# Substitutions in a minibinder against methanogenesis marker protein 7

The target is methanogenesis marker protein 7 from Methanobacteriaceae.

Target sequence: MYRILHFSGGVHKFDLLAEHVDDVGGLLFQENHLHISRGNYFLSEEIQVILVVPPNEVSSVQGLAREIKGEIQEIEVKGPLKRNLHHLMDVHNVLCKNGGWMSLENILKSSESCQENMLESETDVVIFAELEELQKCIELMLSLELVEKRKIKGKKEYRSKI

Starting binder: SNMTREEIKKEFKKHMTKIYIKKGMDPKEAKKKVNKMADKMFKRLEKEDPEAIDDLEKKLKSGENVGKALTDFWFDYGSGN

In silico complex, binder last:
Amino acid sequence: MYRILHFSGGVHKFDLLAEHVDDVGGLLFQENHLHISRGNYFLSEEIQVILVVPPNEVSSVQGLAREIKGEIQEIEVKGPLKRNLHHLMDVHNVLCKNGGWMSLENILKSSESCQENMLESETDVVIFAELEELQKCIELMLSLELVEKRKIKGKKEYRSKI
Amino acid sequence: SNMTREEIKKEFKKHMTKIYIKKGMDPKEAKKKVNKMADKMFKRLEKEDPEAIDDLEKKLKSGENVGKALTDFWFDYGSGN
């Protein structure tokens, strides 16, 4: 599953790291946007970011981070945040693979996990809960500028910003 | 078959109210919340995109996945981000 890394370093060649993370299907977040506390990495001119990367790319990301003179280490995050980041990565991948505008209905339909949770007697409540969680995920992604929103013929649709 | 705008809105309100009650909301609160939101949604859509309501009617008449259709409508056309 996705691995979560912390990077600290100067601006020197940071764009190379950011580009590589994007190229391998990862995402980069400012640490303060995820409410993660890492001790004494505060209020410096250094860049402080969280990288969420595929497991097979951890070594390449770590290597490049060190090549540009940064510090990088894998970190443990609380279970709720870890689940939210994994869900966010899944939604990001659905939007990137589609390349166009998608409604919440279409995003959920593209997810394989919703089919495994279907119970006939509770289908309406389960569908509602899945859409509610997806809406919360999309709202987070909007606040992080990972997606953009449009409203066409009254219908809300979303697209990857990146 | 013929469904008026009021009949469509009534079915929508009934469905969403049931869902909020099943999620643990007090029945009077659920009805009040859903009525307020649904009235806003239908008033706006009648003016801006009446075709969205026509599409919902077709799904209701089909009888297939009616609950899903009503829930999708709530999230796709409701207030929010």

Every structure and binding outcome here comes from computation, not experiment.

## F75L/Y77E

On binder helix 4, F75 rests against target L104, F128, L131, E132 and Q135, while Y77 lies against target G154 and K155. The variant is a poorer predicted binder than the starting design, which remains the incumbent. It cannot be placed reliably, perhaps because losing both rings removes too much contact surface.

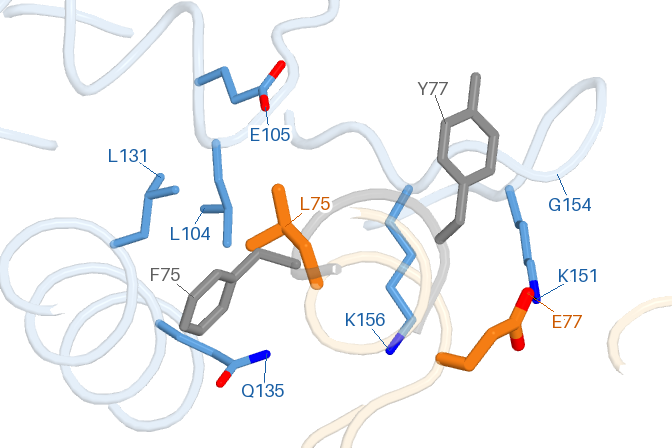
F75L/Y77E near target L104, L131, Q135 and G154, with old side chains gray, new ones orange and target residues blue. In every panel, a dashed line is a polar contact in that particular model; the text goes by what most predictions agree on, which may be fewer bonds.

## L60I

L60, on binder helix 3, has no consistent contact with the target. Predicted affinity rises, and this variant becomes the incumbent. I60 also stays off the interface, and binder E51 loses its salt bridge to target K153, so the contacts do not explain the gain.

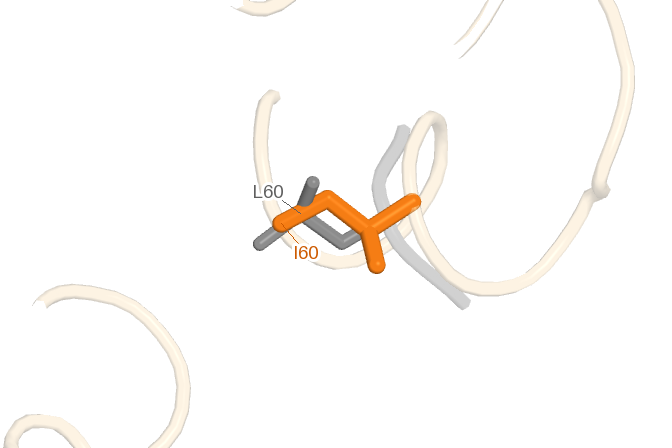
L60I, with no target residue near enough to draw.

## T71I/D76N

Binder T71 touches target I127 and F128. Binder D76 sits near the like-charged target E105, touches K155 and hydrogen-bonds to the L104 and K156 backbones. The pair is predicted to be beneficial and is carried forward. I71 also reaches target D124, N76 hydrogen-bonds to E105, and binder H15 gains a hydrogen bond to D124, although F75 loses one to K156. Added nonpolar surface and relieved repulsion may both contribute.

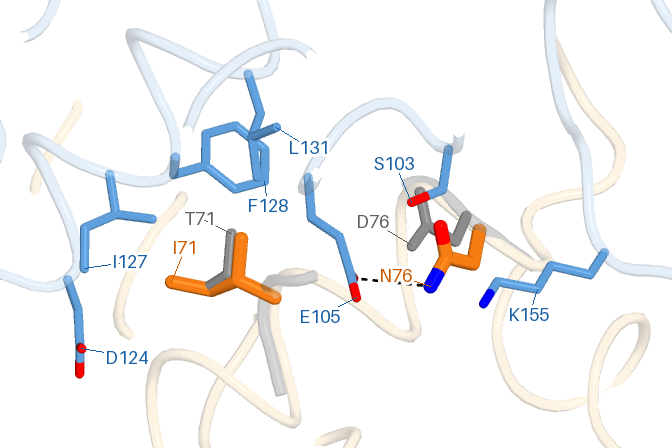
T71I/D76N among target E105, D124, I127 and F128.

## Y20E/F75I/Y77K

Y20, on binder helix 1, shares target F128 with F75, while Y77 covers target G154 and K155. Predicted affinity falls sharply, leaving the incumbent in place. No dependable binding mode emerges, plausibly because aromatic contacts disappear on both helices.

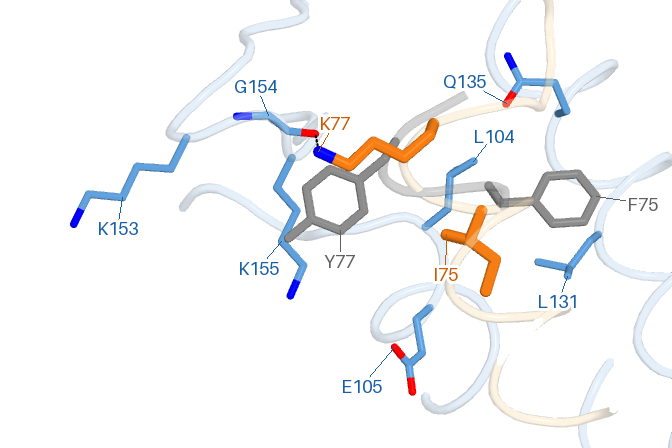
F75I/Y77K near target L104, L131, G154 and K155.

## F75L/N76E

Binder F75 occupies the patch around target L131, and N76 hydrogen-bonds to target E105 and K156. The variant is a much poorer predicted binder and is discarded. Its position on the target is uncertain; a smaller anchor and renewed negative charge near E105 could each be responsible.

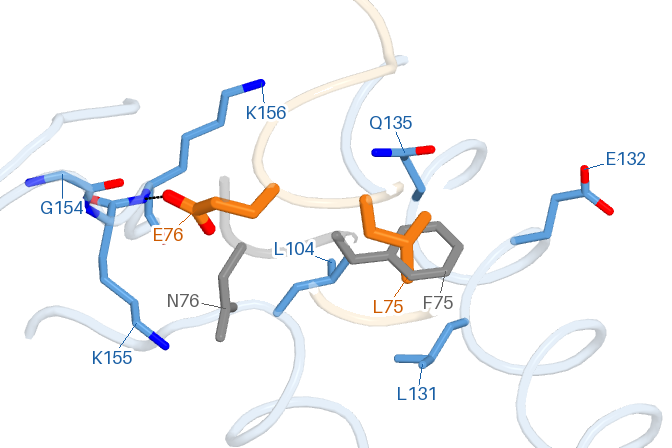
F75L/N76E near target L104, L131, K155 and K156.

## I19F

I19, on binder helix 1, leans against target D124 and F128. This substitution is predicted to be strongly deleterious and is not kept. The binder no longer docks convincingly, suggesting that a rigid ring is too bulky here.

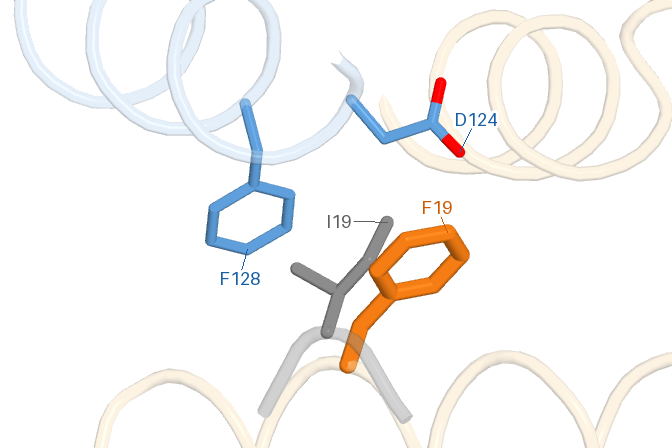
I19F beside target D124 and F128.

## I19L/R44Y/Y77V

Binder I19 and Y77 touch target F128 and K155, respectively, while R44 on helix 2 approaches the like-charged target K151. Predicted affinity drops steeply, and the incumbent stands. With no trustworthy complex to inspect, the cause is unresolved, though the Y77 ring is again missing.

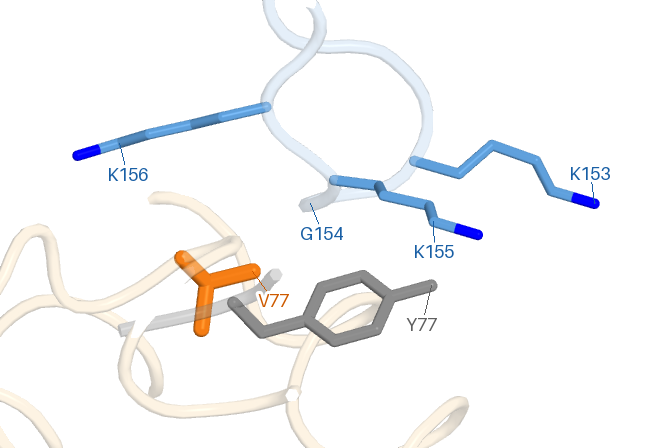
Y77V beside target K153, G154, K155 and K156.

## K33E/D72E/N76K

Binder K33 lies off the interface, D72 presses against the like-charged target E105, and N76 hydrogen-bonds to that glutamate. The combination is predicted to be deleterious and is set aside. E72 still touches E105, and K76 forms a salt bridge with it but also approaches target K155. That repulsion may offset the new attraction.

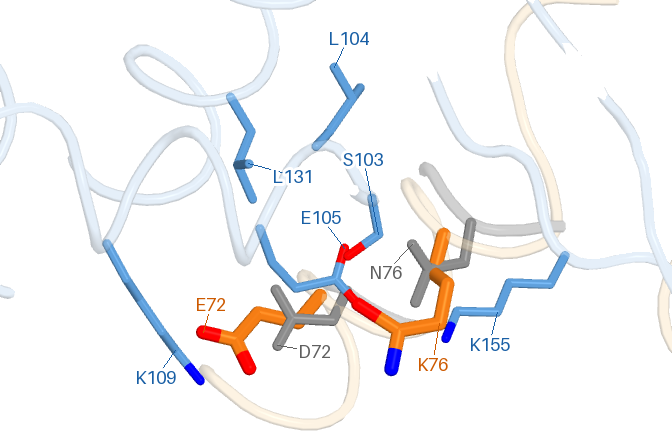
D72E/N76K near target E105, K109 and K155.

## D72V

Binder D72 places its carboxylate near that of target E105. With valine there, the design is a far poorer predicted binder, and the incumbent holds. V72 still touches E105, and binder D49 and E51 gain polar contacts with target G154 and K153. However, N76 loses its bond to E105, I19 leaves target D124 and I71 leaves target I127. Removing a like charge is evidently not sufficient.

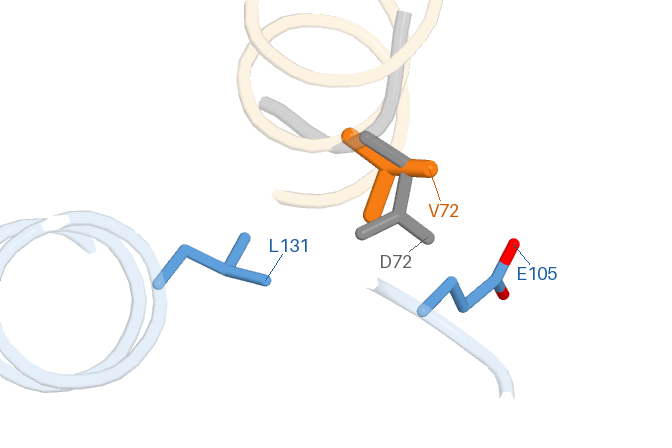
D72V near target E105 and L131.

## Y20F/G78F

Binder Y20 touches target F128, and the backbone of G78, in the loop after helix 4, hydrogen-bonds to target K156. Predicted affinity falls heavily, so neither substitution is retained. The model finds no reliable placement. Phenylalanine may crowd the loop, although the lost Y20 hydroxyl could also matter.

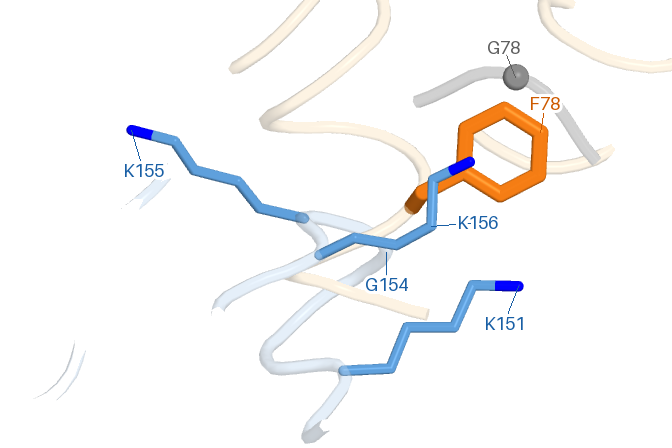
G78F near target K151 and G154 to K156, with the variant overlaid on the earlier design's pose.

## H15R/N76Q

Binder H15 hydrogen-bonds to target D124, and N76 to target E105 and K156. The pair is predicted to be highly deleterious and is dropped. R15 forms a salt bridge with D124, but Q76 keeps only its contact with target K155, and binder M16 and Y20 leave target F128. The longer side chains may shift the binder at the expense of its nonpolar contacts.

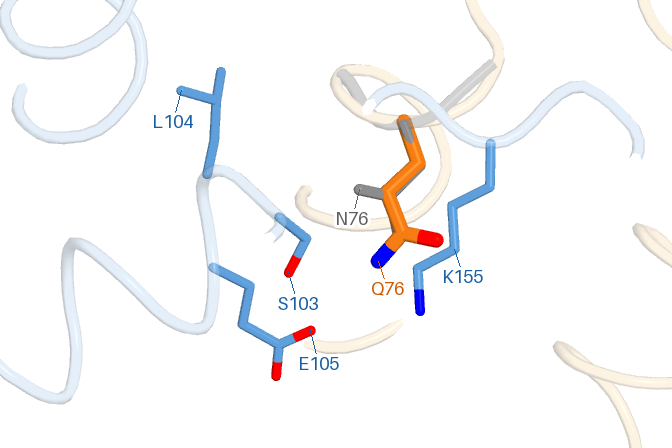
N76Q near target L104, E105 and K155.

## I19E/R44Q/D72G

Binder I19 touches target D124 and F128, while R44 and D72 face like charges at target K151 and E105. The combination is predicted to be neutral, and the incumbent is unchanged. E19 still touches F128 but brings negative charge near D124, which loses its bond to binder H15. Q44 hydrogen-bonds to K151, and G72 only grazes E105. Gains and losses may cancel.

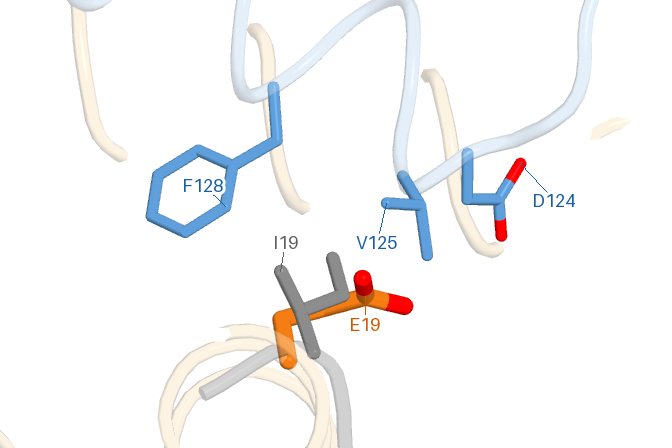
I19E beside target D124, V125 and F128.

## R44K/G78S

Binder R44 lies near target K151, and G78 bonds through its backbone to target K156. This variant is a much poorer predicted binder and goes no further. K44 makes no lasting contact and S78 preserves the bond, so the contacts leave the loss unexplained. The loop may need glycine's flexibility.

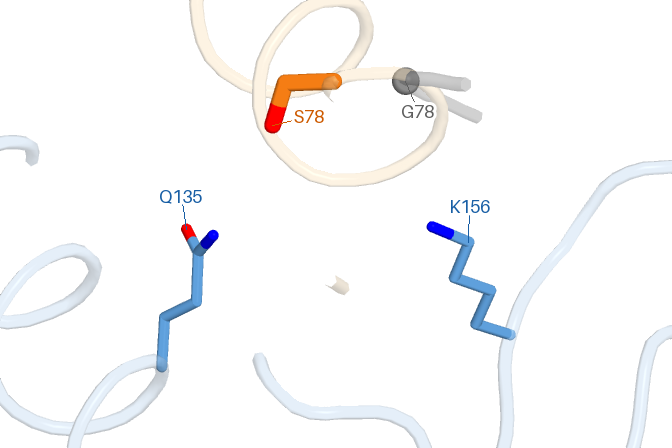
G78S near target Q135 and K156.

## G67A/I71L

On binder helix 4, G67 just brushes target D124, and I71 fits against D124, I127 and F128. Predicted affinity falls markedly, and the incumbent remains. The docking becomes uncertain; an added methyl group or altered branching may spoil a close fit.

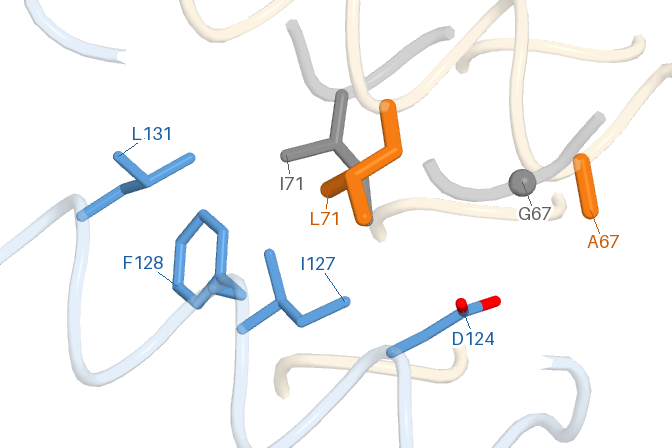
G67A/I71L near target D124, I127, F128 and L131.

## M37D/R44L/D72I

Binder M37, on helix 2, has no regular target contact, whereas R44 and D72 sit near the like-charged target K151 and E105. The variant is a better predicted binder and becomes the incumbent. D37 stays off the interface, L44 skims K151 and I72 rests against E105. Binder K68 gains contact with target L119 and a hydrogen bond to the E122 backbone.

Relieving both repulsions may help, but no substitution can be credited alone, particularly since D72V fares badly. The I19 and I71 contacts lost with D72V are lost here too, so they seem unlikely to explain that earlier result.

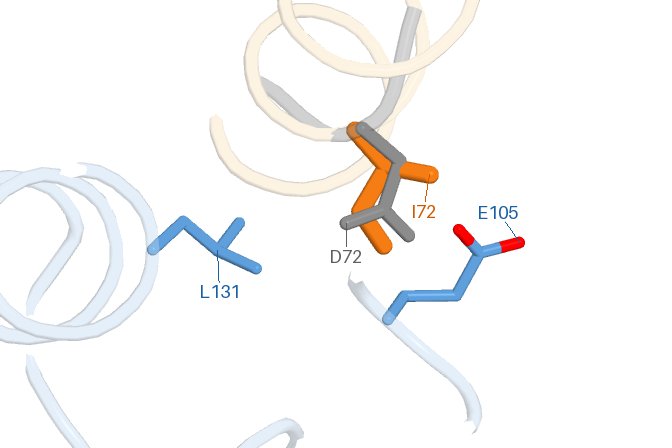
D72I near target E105 and L131.

## N35D

N35, on binder helix 2, does not engage the target. The substitution is predicted to be neutral and is not adopted. D35 is likewise out of contact, which probably explains the tolerance.

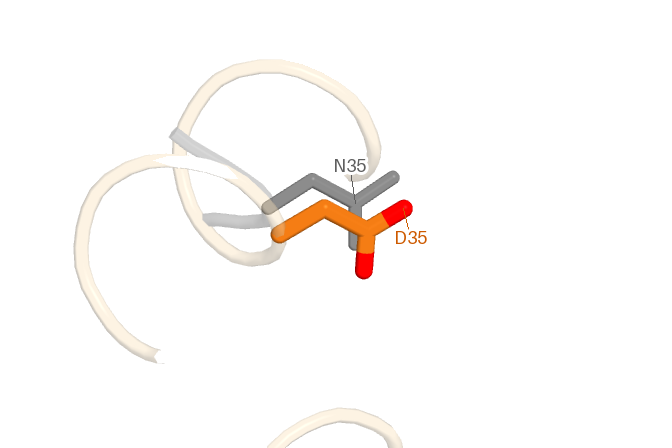
N35D, with no target residue within drawing range.

## What the target wants from a binder

The best design carries M37D/R44L/L60I/T71I/D72I/D76N. It is a far better predicted binder than the starting design, with a confidently modelled interface.

Final binder: SNMTREEIKKEFKKHMTKIYIKKGMDPKEAKKKVNKDADKMFKLLEKEDPEAIDDLEKKIKSGENVGKALIIFWFNYGSGN

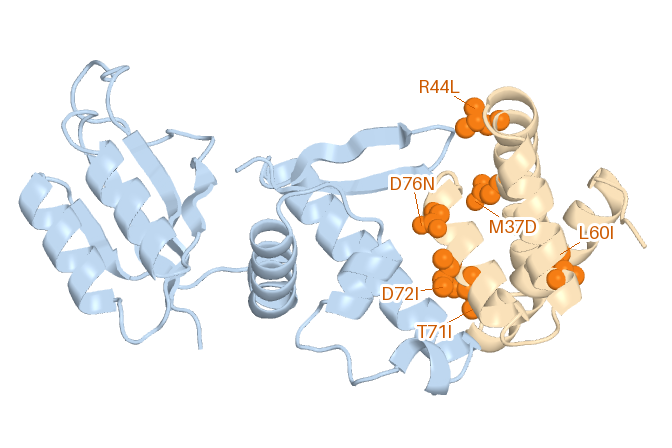
The final complex, with the target pale blue, the binder pale orange and substituted side chains as orange spheres.

The predictions favor a largely nonpolar cluster around target F128, formed by binder M16, I19, Y20, I71 and F75, with F75 extending to target L104 and L131. At its edge, binder K23 and K68 form salt bridges with target E132 and D124. Binder N76 and G78 hold target K156 through backbone hydrogen bonds, with Y77 lying over target G154 and K155.

On the binder, the predictions favor keeping Y20, F75, Y77 and the glycines at 67 and 78, although these are only ever replaced alongside other substitutions. Position 76 appears to suit a short, neutral amide. Uncharged residues at 44 and 72 feature in the best combination, but charge removal alone guarantees nothing. The clearest substitutions to avoid are I19F and, on its own, D72V, and a new salt bridge appears not to be worth disturbing the cluster around target F128.